# Side-chain changes in a minibinder against a YhhN-like protein

The target is a YhhN-like protein from *Corynebacterium*.

Target sequence: MKFYNALSLAATATTSVAKLCGAKTPAEKLAKPLIVSALMAAQPRRLRDPLFVAGAVAHLLGDIVLLRNDANLRRGALCFGLGHVAFIARRLRAGYRPGFVIPHLAAVAVAAPMVHDKRLLAYGALLATYSSVSHSLGGPLFMVSDALIDVNHQHPHPGLDFAVIATYGLAQYLLLGPEEN

Starting binder sequence: DEVAELASSILDDFLALFMDDDDDDDSEESRAFSEAVDALVRFLRAAIAGDEEGADPSAPEAISKTLRFRPVVLQ

In silico complex, binder last:
Amino acid sequence: MKFYNALSLAATATTSVAKLCGAKTPAEKLAKPLIVSALMAAQPRRLRDPLFVAGAVAHLLGDIVLLRNDANLRRGALCFGLGHVAFIARRLRAGYRPGFVIPHLAAVAVAAPMVHDKRLLAYGALLATYSSVSHSLGGPLFMVSDALIDVNHQHPHPGLDFAVIATYGLAQYLLLGPEEN
Amino acid sequence: DEVAELASSILDDFLALFMDDDDDDDSEESRAFSEAVDALVRFLRAAIAGDEEGADPSAPEAISKTLRFRPVVLQ
């Protein structure tokens, strides 16, 4: 268990540092899928829960989609959104309900005028919903990571690439790692 | 139950937004992606519904299609 949690964090560090050296390096292509897949391996009892597996596999597919040099943000949003649905359903079945609703609504309201694609807007609302039922700081951190993707798409910079991956990997660790509540 | 109904409704509404995508690209990559998503959606629907008979065969299919998509992207 501790090994696979450490492997996920190492994959996050490897991928984010690789971004500073250039886009879509071989190190990134090998390490990025390990962010989520190592977390799946860390607590194998969760693999008996089909909602957990569906959510994790959907996020893994999203990671693979975004490894392209010309990453398709709509395809990525589709995959991650499918995963968010799975994890929302999983949280609701565990008895969790939306929390910190006003801050989440404020974040969506601030971001909504800046998003011109209804699919990406719906994705953002879905991520905010997942974050609100997660009761984890990983939720808001995932929202920050996605906001940085949008900024980086408009104003590409290796530092933003690094920040996107670092926040994403930490978000997944908090959402799916040893402190999963 | 209520969670299954809500999650299914969210899923249907979300997917409807992507049905109009201009996927007239018939590349190997686009076809592999569509197959992976289709398998994943079937698995997700079964998982939301609590349908173990549907979920058991759908999970390996979704995993397999996702892994087959990886080589296409990373070649």
């Amino acid at each position: 268990m501790k090994f696979y949690n450490a492997l996920s964090l190492a994959a996050t560090a490897t991928t984010s540092v690789a971004k500073l050296c250039g886009a879509k390096t071989p190190a990134e292509k090998l390490a990025k899928p390990l962010i989520v897949s190592a977390l799946m391996a860390a607590q194998p009892r969760r693999l008996r829960d089909p909602l957990f597996v569906a959510g994790a596999v959907a996020h893994l597919l999203g990671d693979i989609v975004l490894l392209r040099n010309d990453a398709n943000l709509r395809r990525g949003a589709l995959c991650f959104g499918l995963g968010h649905v799975a994890f929302i359903a999983r949280r609701l079945r565990a008895g969790y309900r939306p929390g910190f609703v006003i801050p989440h609504l404020a974040a969506v309201a601030v971001a909504a005028p800046m998003v011109h694609d209804k699919r990406l807007l719906a994705y953002g609302a879905l991520l905010a919903t997942y974050s609100s039922v997660s009761h984890s700081l990983g939720g808001p951190l995932f929202m920050v990571s996605d906001a940085l993707i949008d900024v980086n798409h408009q104003h590409p910079h290796p530092g933003l690439d690094f920040a996107v991956i670092a926040t994403y990997g930490l978000a997944q660790y908090l959402l799916l790692g040893p402190e999963e509540n | 139950d209520e969670v299954a109904e809500l999650a299914s409704s969210i899923l249907d509404d979300f997917l409807a937004l992507f049905m109009d995508d201009d996927d007239d690209d018939d590349s190997e990559e686009s076809r592999a992606f569509s197959e992976a998503v289709d398998a994943l959606v079937r698995f997700l629907r079964a998982a939301i519904a609590g349908d173990e008979e549907g979920a058991d065969p759908s999970a390996p299919e979704a995993i397999s299609k996702t892994l087959r998509f990886r080589p296409v992207v990373l070649q």

None of these binders has been made or tested; all structures and binding effects are predictions.

## Tyrosine in place of Phe43

With tyrosine in place of Phe43, in the binder's second helix, the prediction is essentially no difference in binding. Both rings lie against target Pro50, Val53 and Ala54. The added hydroxyl forms a hydrogen bond to the backbone of that proline without evident benefit, so the starting design remains the parent sequence.

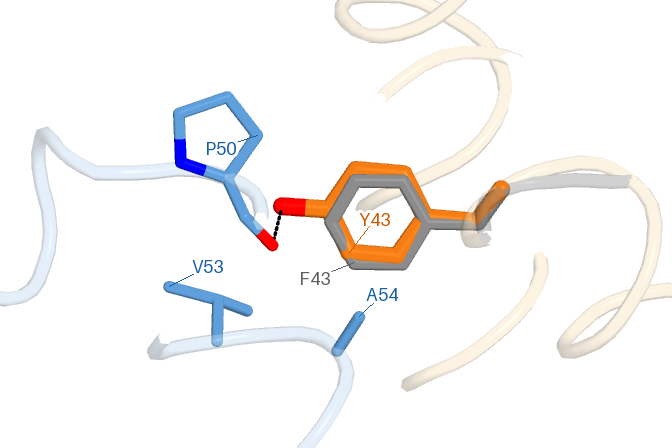
Tyrosine (orange) in place of binder Phe43 (gray), with target Pro50, Val53 and Ala54 (blue). Dashes in these pictures mark polar contacts in a single prediction; only those that persist from model to model count as bonds in the text.

## Leucine in place of Phe14

The variant with leucine in place of Phe14, in the first helix, is predicted to bind on par with the parent. Leucine keeps contact with target Leu78, Gly81 and Leu126, loses Ala122 and Tyr123, and gains Leu82, which binder Leu15 leaves. An aromatic ring seems dispensable here, but the change is not kept.

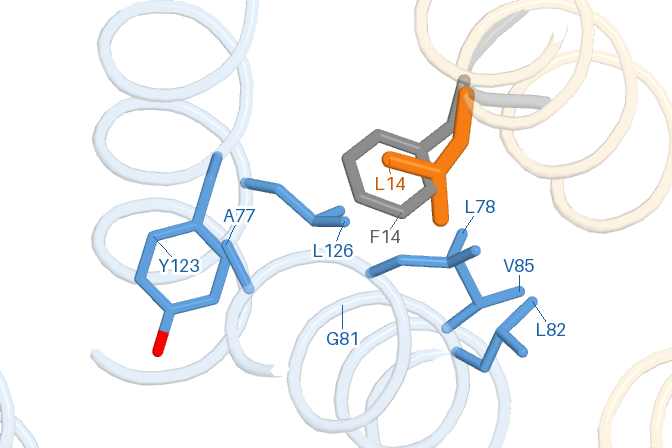
Leucine in place of binder Phe14, with target Leu78, Gly81, Leu82, Tyr123 and Leu126.

## Arginine in place of Phe43, isoleucine in place of Arg70

Arginine in place of Phe43 and isoleucine in place of Arg70, introduced together, leave predicted binding about where it was. Arg43 gives up the ring's hydrophobic contacts, while Ile70, in the third helix, settles against target Ile64. Gains may offset losses, and neither change is retained.

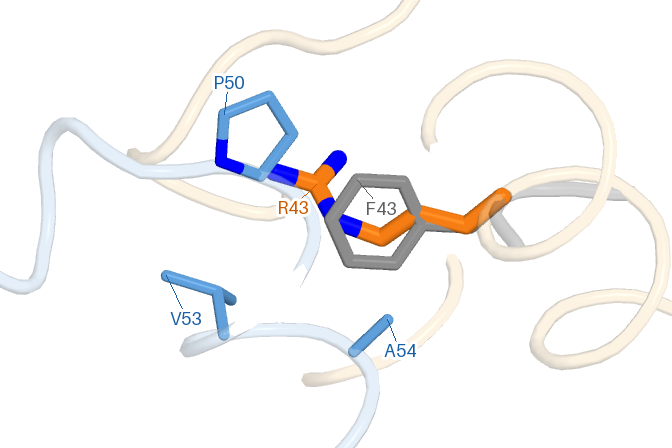
Arginine in place of binder Phe43, with target Pro50, Val53 and Ala54.

## Glutamine in place of Leu74

For glutamine in place of Leu74, in the third helix, the computed verdict is no real difference. Leucine only grazes target Lys29, and glutamine only grazes Lys29 and Leu67, so there is probably little packing to lose. The parent stands.

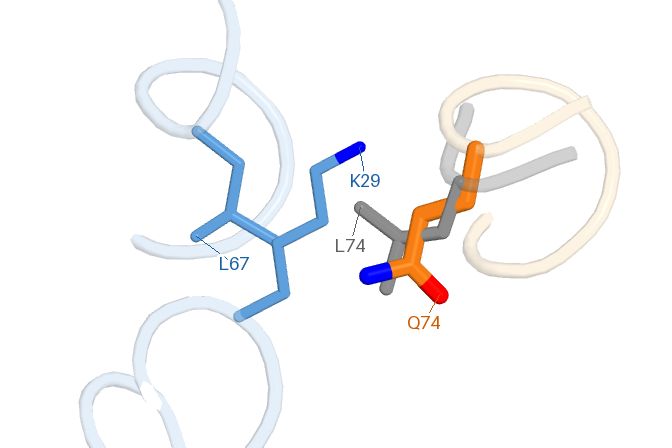
Glutamine in place of binder Leu74, with target Lys29 and Leu67.

## Tyrosine in place of Phe33

A binder with tyrosine in place of Phe33, in the second helix, is expected to bind about as tightly as the parent. The ring stays against target Val65, Arg75 and Cys79, exchanging contact with Leu78 for a hydrogen bond to the Arg75 backbone. The trade appears even, and phenylalanine stays.

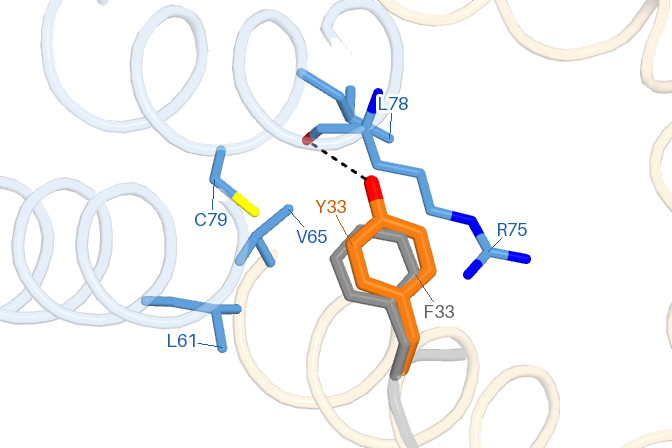
Tyrosine in place of binder Phe33, with target Val65, Arg75, Leu78 and Cys79.

## Valine in place of Ala55, lysine in place of Arg70

Valine in place of Ala55 and lysine in place of Arg70, both in the third helix, leave modelled binding much as it was. The original residues merely brush target Pro50 and Ile64, respectively, and their replacements make no lasting contact. Neither is carried forward.

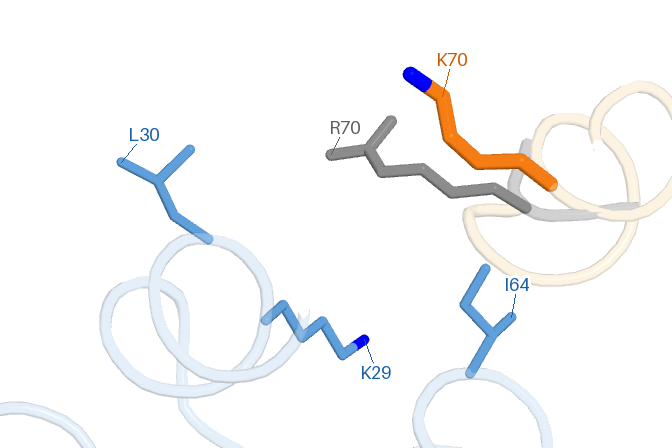
Lysine in place of binder Arg70, with target Lys29, Leu30 and Ile64.

## Isoleucine in place of Val41

With isoleucine in place of Val41, in the second helix, the prediction is better binding. Both side chains rest on target Leu82, and the extra carbon of isoleucine plausibly fills this hydrophobic space more completely. Elsewhere, binder Glu29 gains a salt bridge to target Arg75, and binder Leu15 loses contact with target Leu82. This variant becomes the parent sequence.

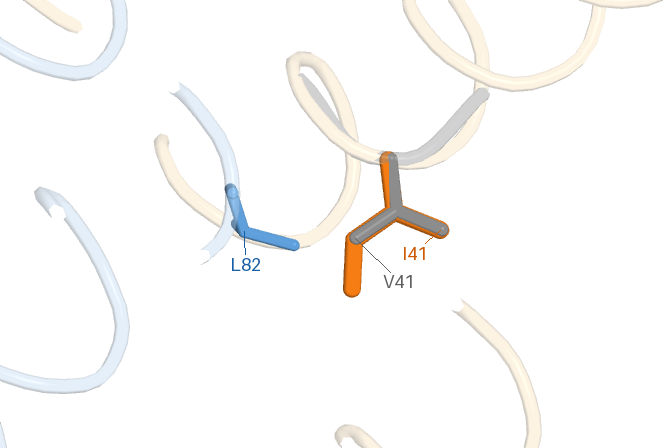
Isoleucine in place of binder Val41, with target Leu82.

## Histidine in place of Phe14, glycine in place of Arg70

The variant with histidine in place of Phe14 and glycine in place of Arg70 is predicted to be level with the new parent. Histidine loses target Ala122 and Tyr123 but reaches Leu82, and its polar ring hydrogen-bonds to the backbone of Ala77 and Leu78. Glycine surrenders most of the arginine's contact with target Ile64, which may cancel any gain. The pair is set aside.

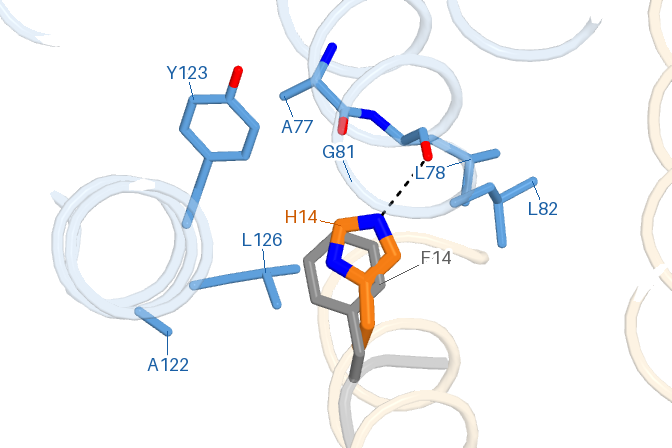
Histidine in place of binder Phe14, with target Ala77, Leu78, Ala122 and Tyr123.

## Tyrosine in place of Phe43, alongside Ile41

Tyrosine in place of Phe43, introduced into the parent that now carries Ile41, shifts predicted binding unfavorably. The ring still meets target Pro50, Val53 and Ala54, but its earlier hydrogen bond is absent, and binder Thr66 loses target Val57 and Leu60. The hydroxyl may be tolerated only when it finds a partner. The change is dropped.

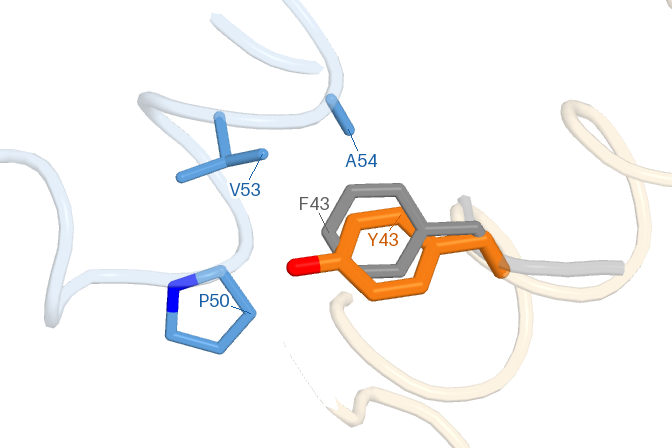
Tyrosine in place of binder Phe43, with target Pro50, Val53 and Ala54.

## Histidine in place of Phe14, tyrosine in place of Phe43

For histidine in place of Phe14 with tyrosine in place of Phe43, the computed verdict is worse binding. His14 again bonds to the backbone of target Ala77 and Leu78, while Tyr43 adds nothing to the phenylalanine's contacts. Tyrosine is the likelier cause, since it is unfavorable alone in this parent. The parent is unchanged.

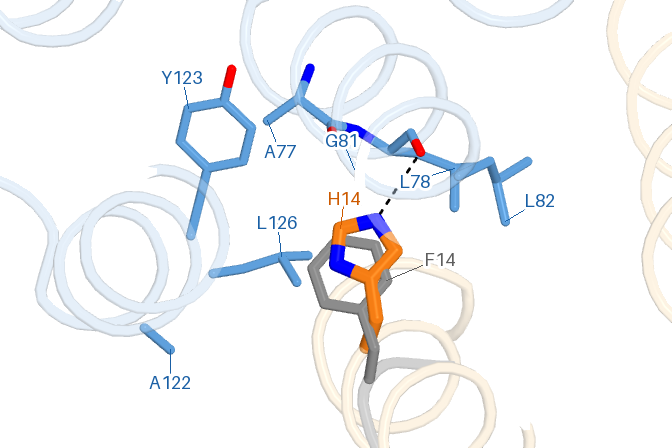
Histidine in place of binder Phe14, with target Ala77, Leu78, Gly81 and Leu126.

## Histidine in place of Phe14, alanine in place of Pro71

A binder with histidine in place of Phe14 and alanine in place of Pro71 is expected to bind more tightly than the parent. His14 trades contact with target Ala122 and Tyr123 for Leu82 and for backbone hydrogen bonds to Ala77 and Leu78. Nearby, binder Phe18 gains a backbone hydrogen bond to target Arg74.

Neither residue at binder position 71 touches the target steadily, and the same histidine contacts bring no gain alongside Gly70, so contacts alone do not explain the result. Removing proline may steady the third helix, but neither change is tried alone. Both enter the parent sequence.

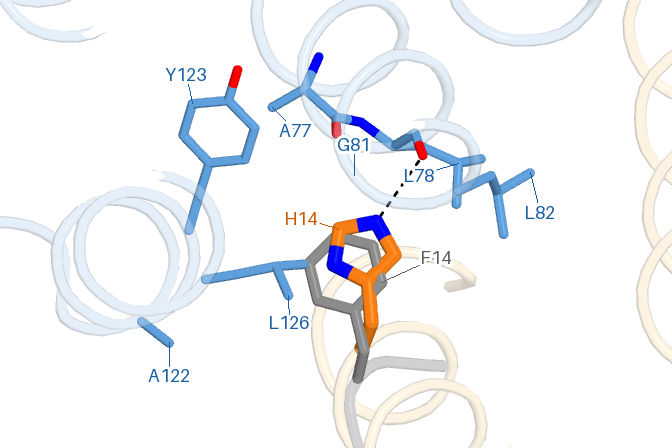
Histidine in place of binder Phe14, with target Ala77, Leu78, Gly81, Leu82 and Leu126.

## Tyrosine in place of Ile10

Tyrosine in place of Ile10, in the parent's first helix, leaves predicted binding about where it was. Isoleucine only skims target Val85 and Leu126, whereas the larger ring lies against both and reaches Ile88 and Thr129. Broader contact does not guarantee improvement, and isoleucine stays.

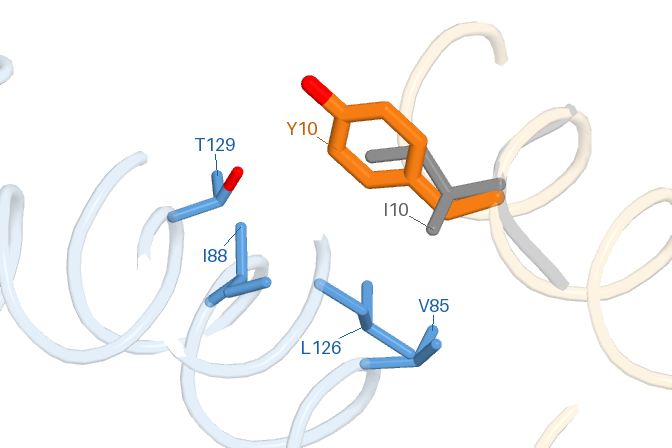
Tyrosine in place of binder Ile10, with target Val85, Ile88, Leu126 and Thr129.

## Phenylalanine in place of Asp23

With phenylalanine in place of Asp23, in the loop after the first helix, the prediction is no appreciable difference. Salt bridges to target Arg74 and Arg75 give way to a ring resting on Arg75. Aromatic packing against arginine may compensate for the lost charge pairing. The parent keeps aspartate.

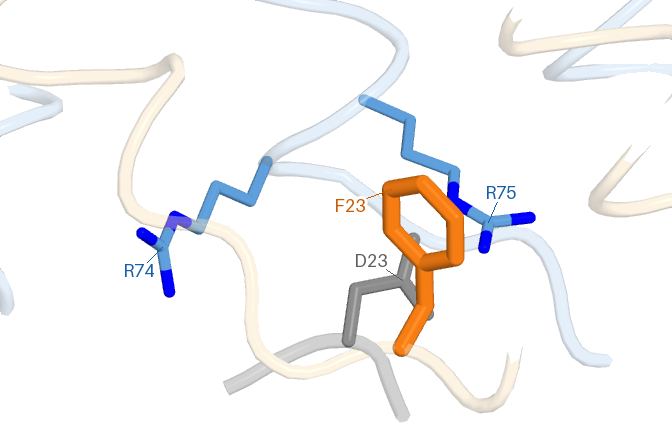
Phenylalanine in place of binder Asp23, with target Arg74 and Arg75.

## Alanine in place of Gly50

The variant with alanine in place of Gly50, in the loop after the second helix, is predicted to bind more loosely than the parent. Glycine scarcely reaches target Arg93 and alanine has no stable contact, so the interface explains little. The loop may need backbone angles that favor glycine, which is retained.

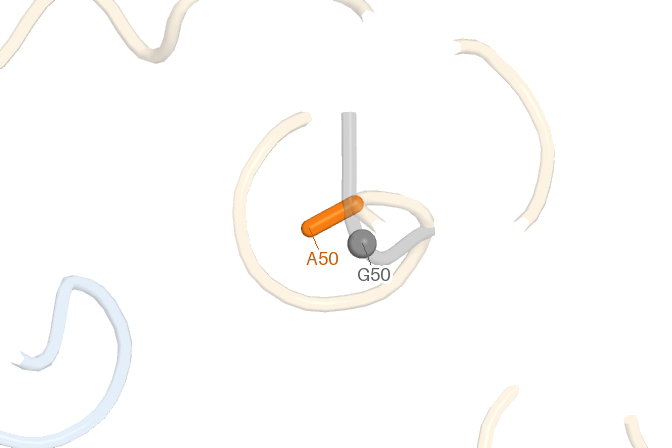
Alanine in place of binder Gly50, with no target residue near enough to show.

## Phenylalanine in place of Val3, arginine in place of Phe43

Phenylalanine in place of Val3 and arginine in place of Phe43 together shift modelled binding unfavorably. In the first helix, Val3 fits against target Ala89, Leu92 and Arg93; the bulkier ring keeps only Leu92 of these and reaches Arg97. Arg43 retains just a faint contact with target Pro50. Either loss of packing could be responsible, and both changes are discarded.

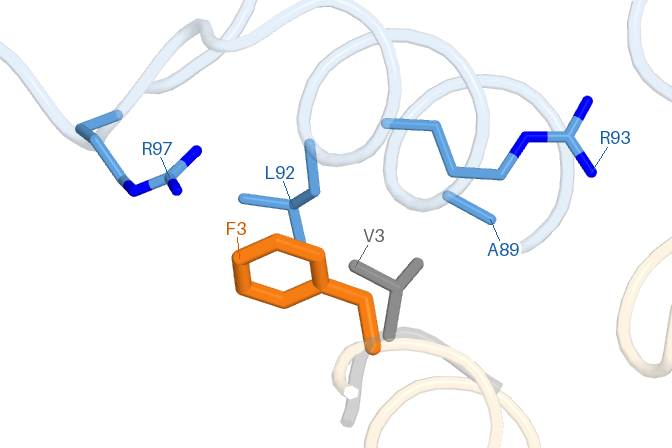
Phenylalanine in place of binder Val3, with target Ala89, Leu92, Arg93 and Arg97.

## The resulting design

The best design carries histidine in place of Phe14, isoleucine in place of Val41 and alanine in place of Pro71. It is predicted to bind far better than the starting design, and its interface is modelled with confidence.

Final binder sequence: DEVAELASSILDDHLALFMDDDDDDDSEESRAFSEAVDALIRFLRAAIAGDEEGADPSAPEAISKTLRFRAVVLQ

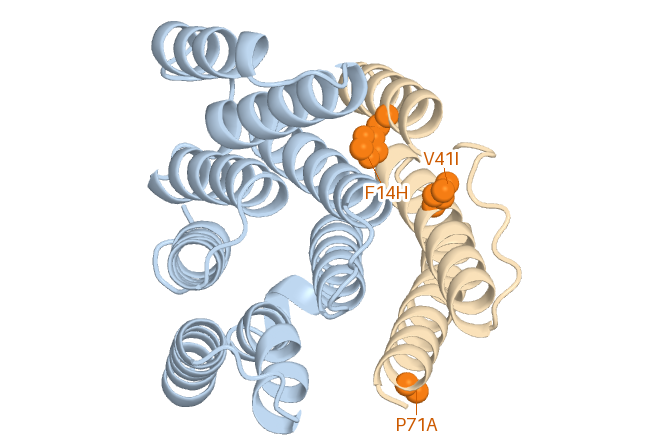
The final complex, with the target pale blue, the binder pale orange and the changed side chains as orange spheres.

## What the target wants from a binder

The predictions favor a hydrophobic face on the binder's second helix, where Phe33, Val37, Leu40, Ile41, Phe43 and Leu44 cover a largely nonpolar helical surface. Isoleucine is preferred to valine opposite target Leu82. Binder Val3, Phe18 and Phe69 extend this packing from the other helices.

Binder position 14 accepts phenylalanine or leucine, but the favored combination is histidine, bonded to the target backbone, with alanine at position 71. Acidic binder residues, including Asp20, Asp22, Asp23 and Glu29, pair with target arginines, although Asp23 is replaceable by phenylalanine.

The predictions argue against alanine in place of Gly50, tyrosine in place of Phe43 once Ile41 is present, and Phe3 combined with Arg43. They give no reward for the larger ring at binder position 10 or the added hydroxyl at position 33.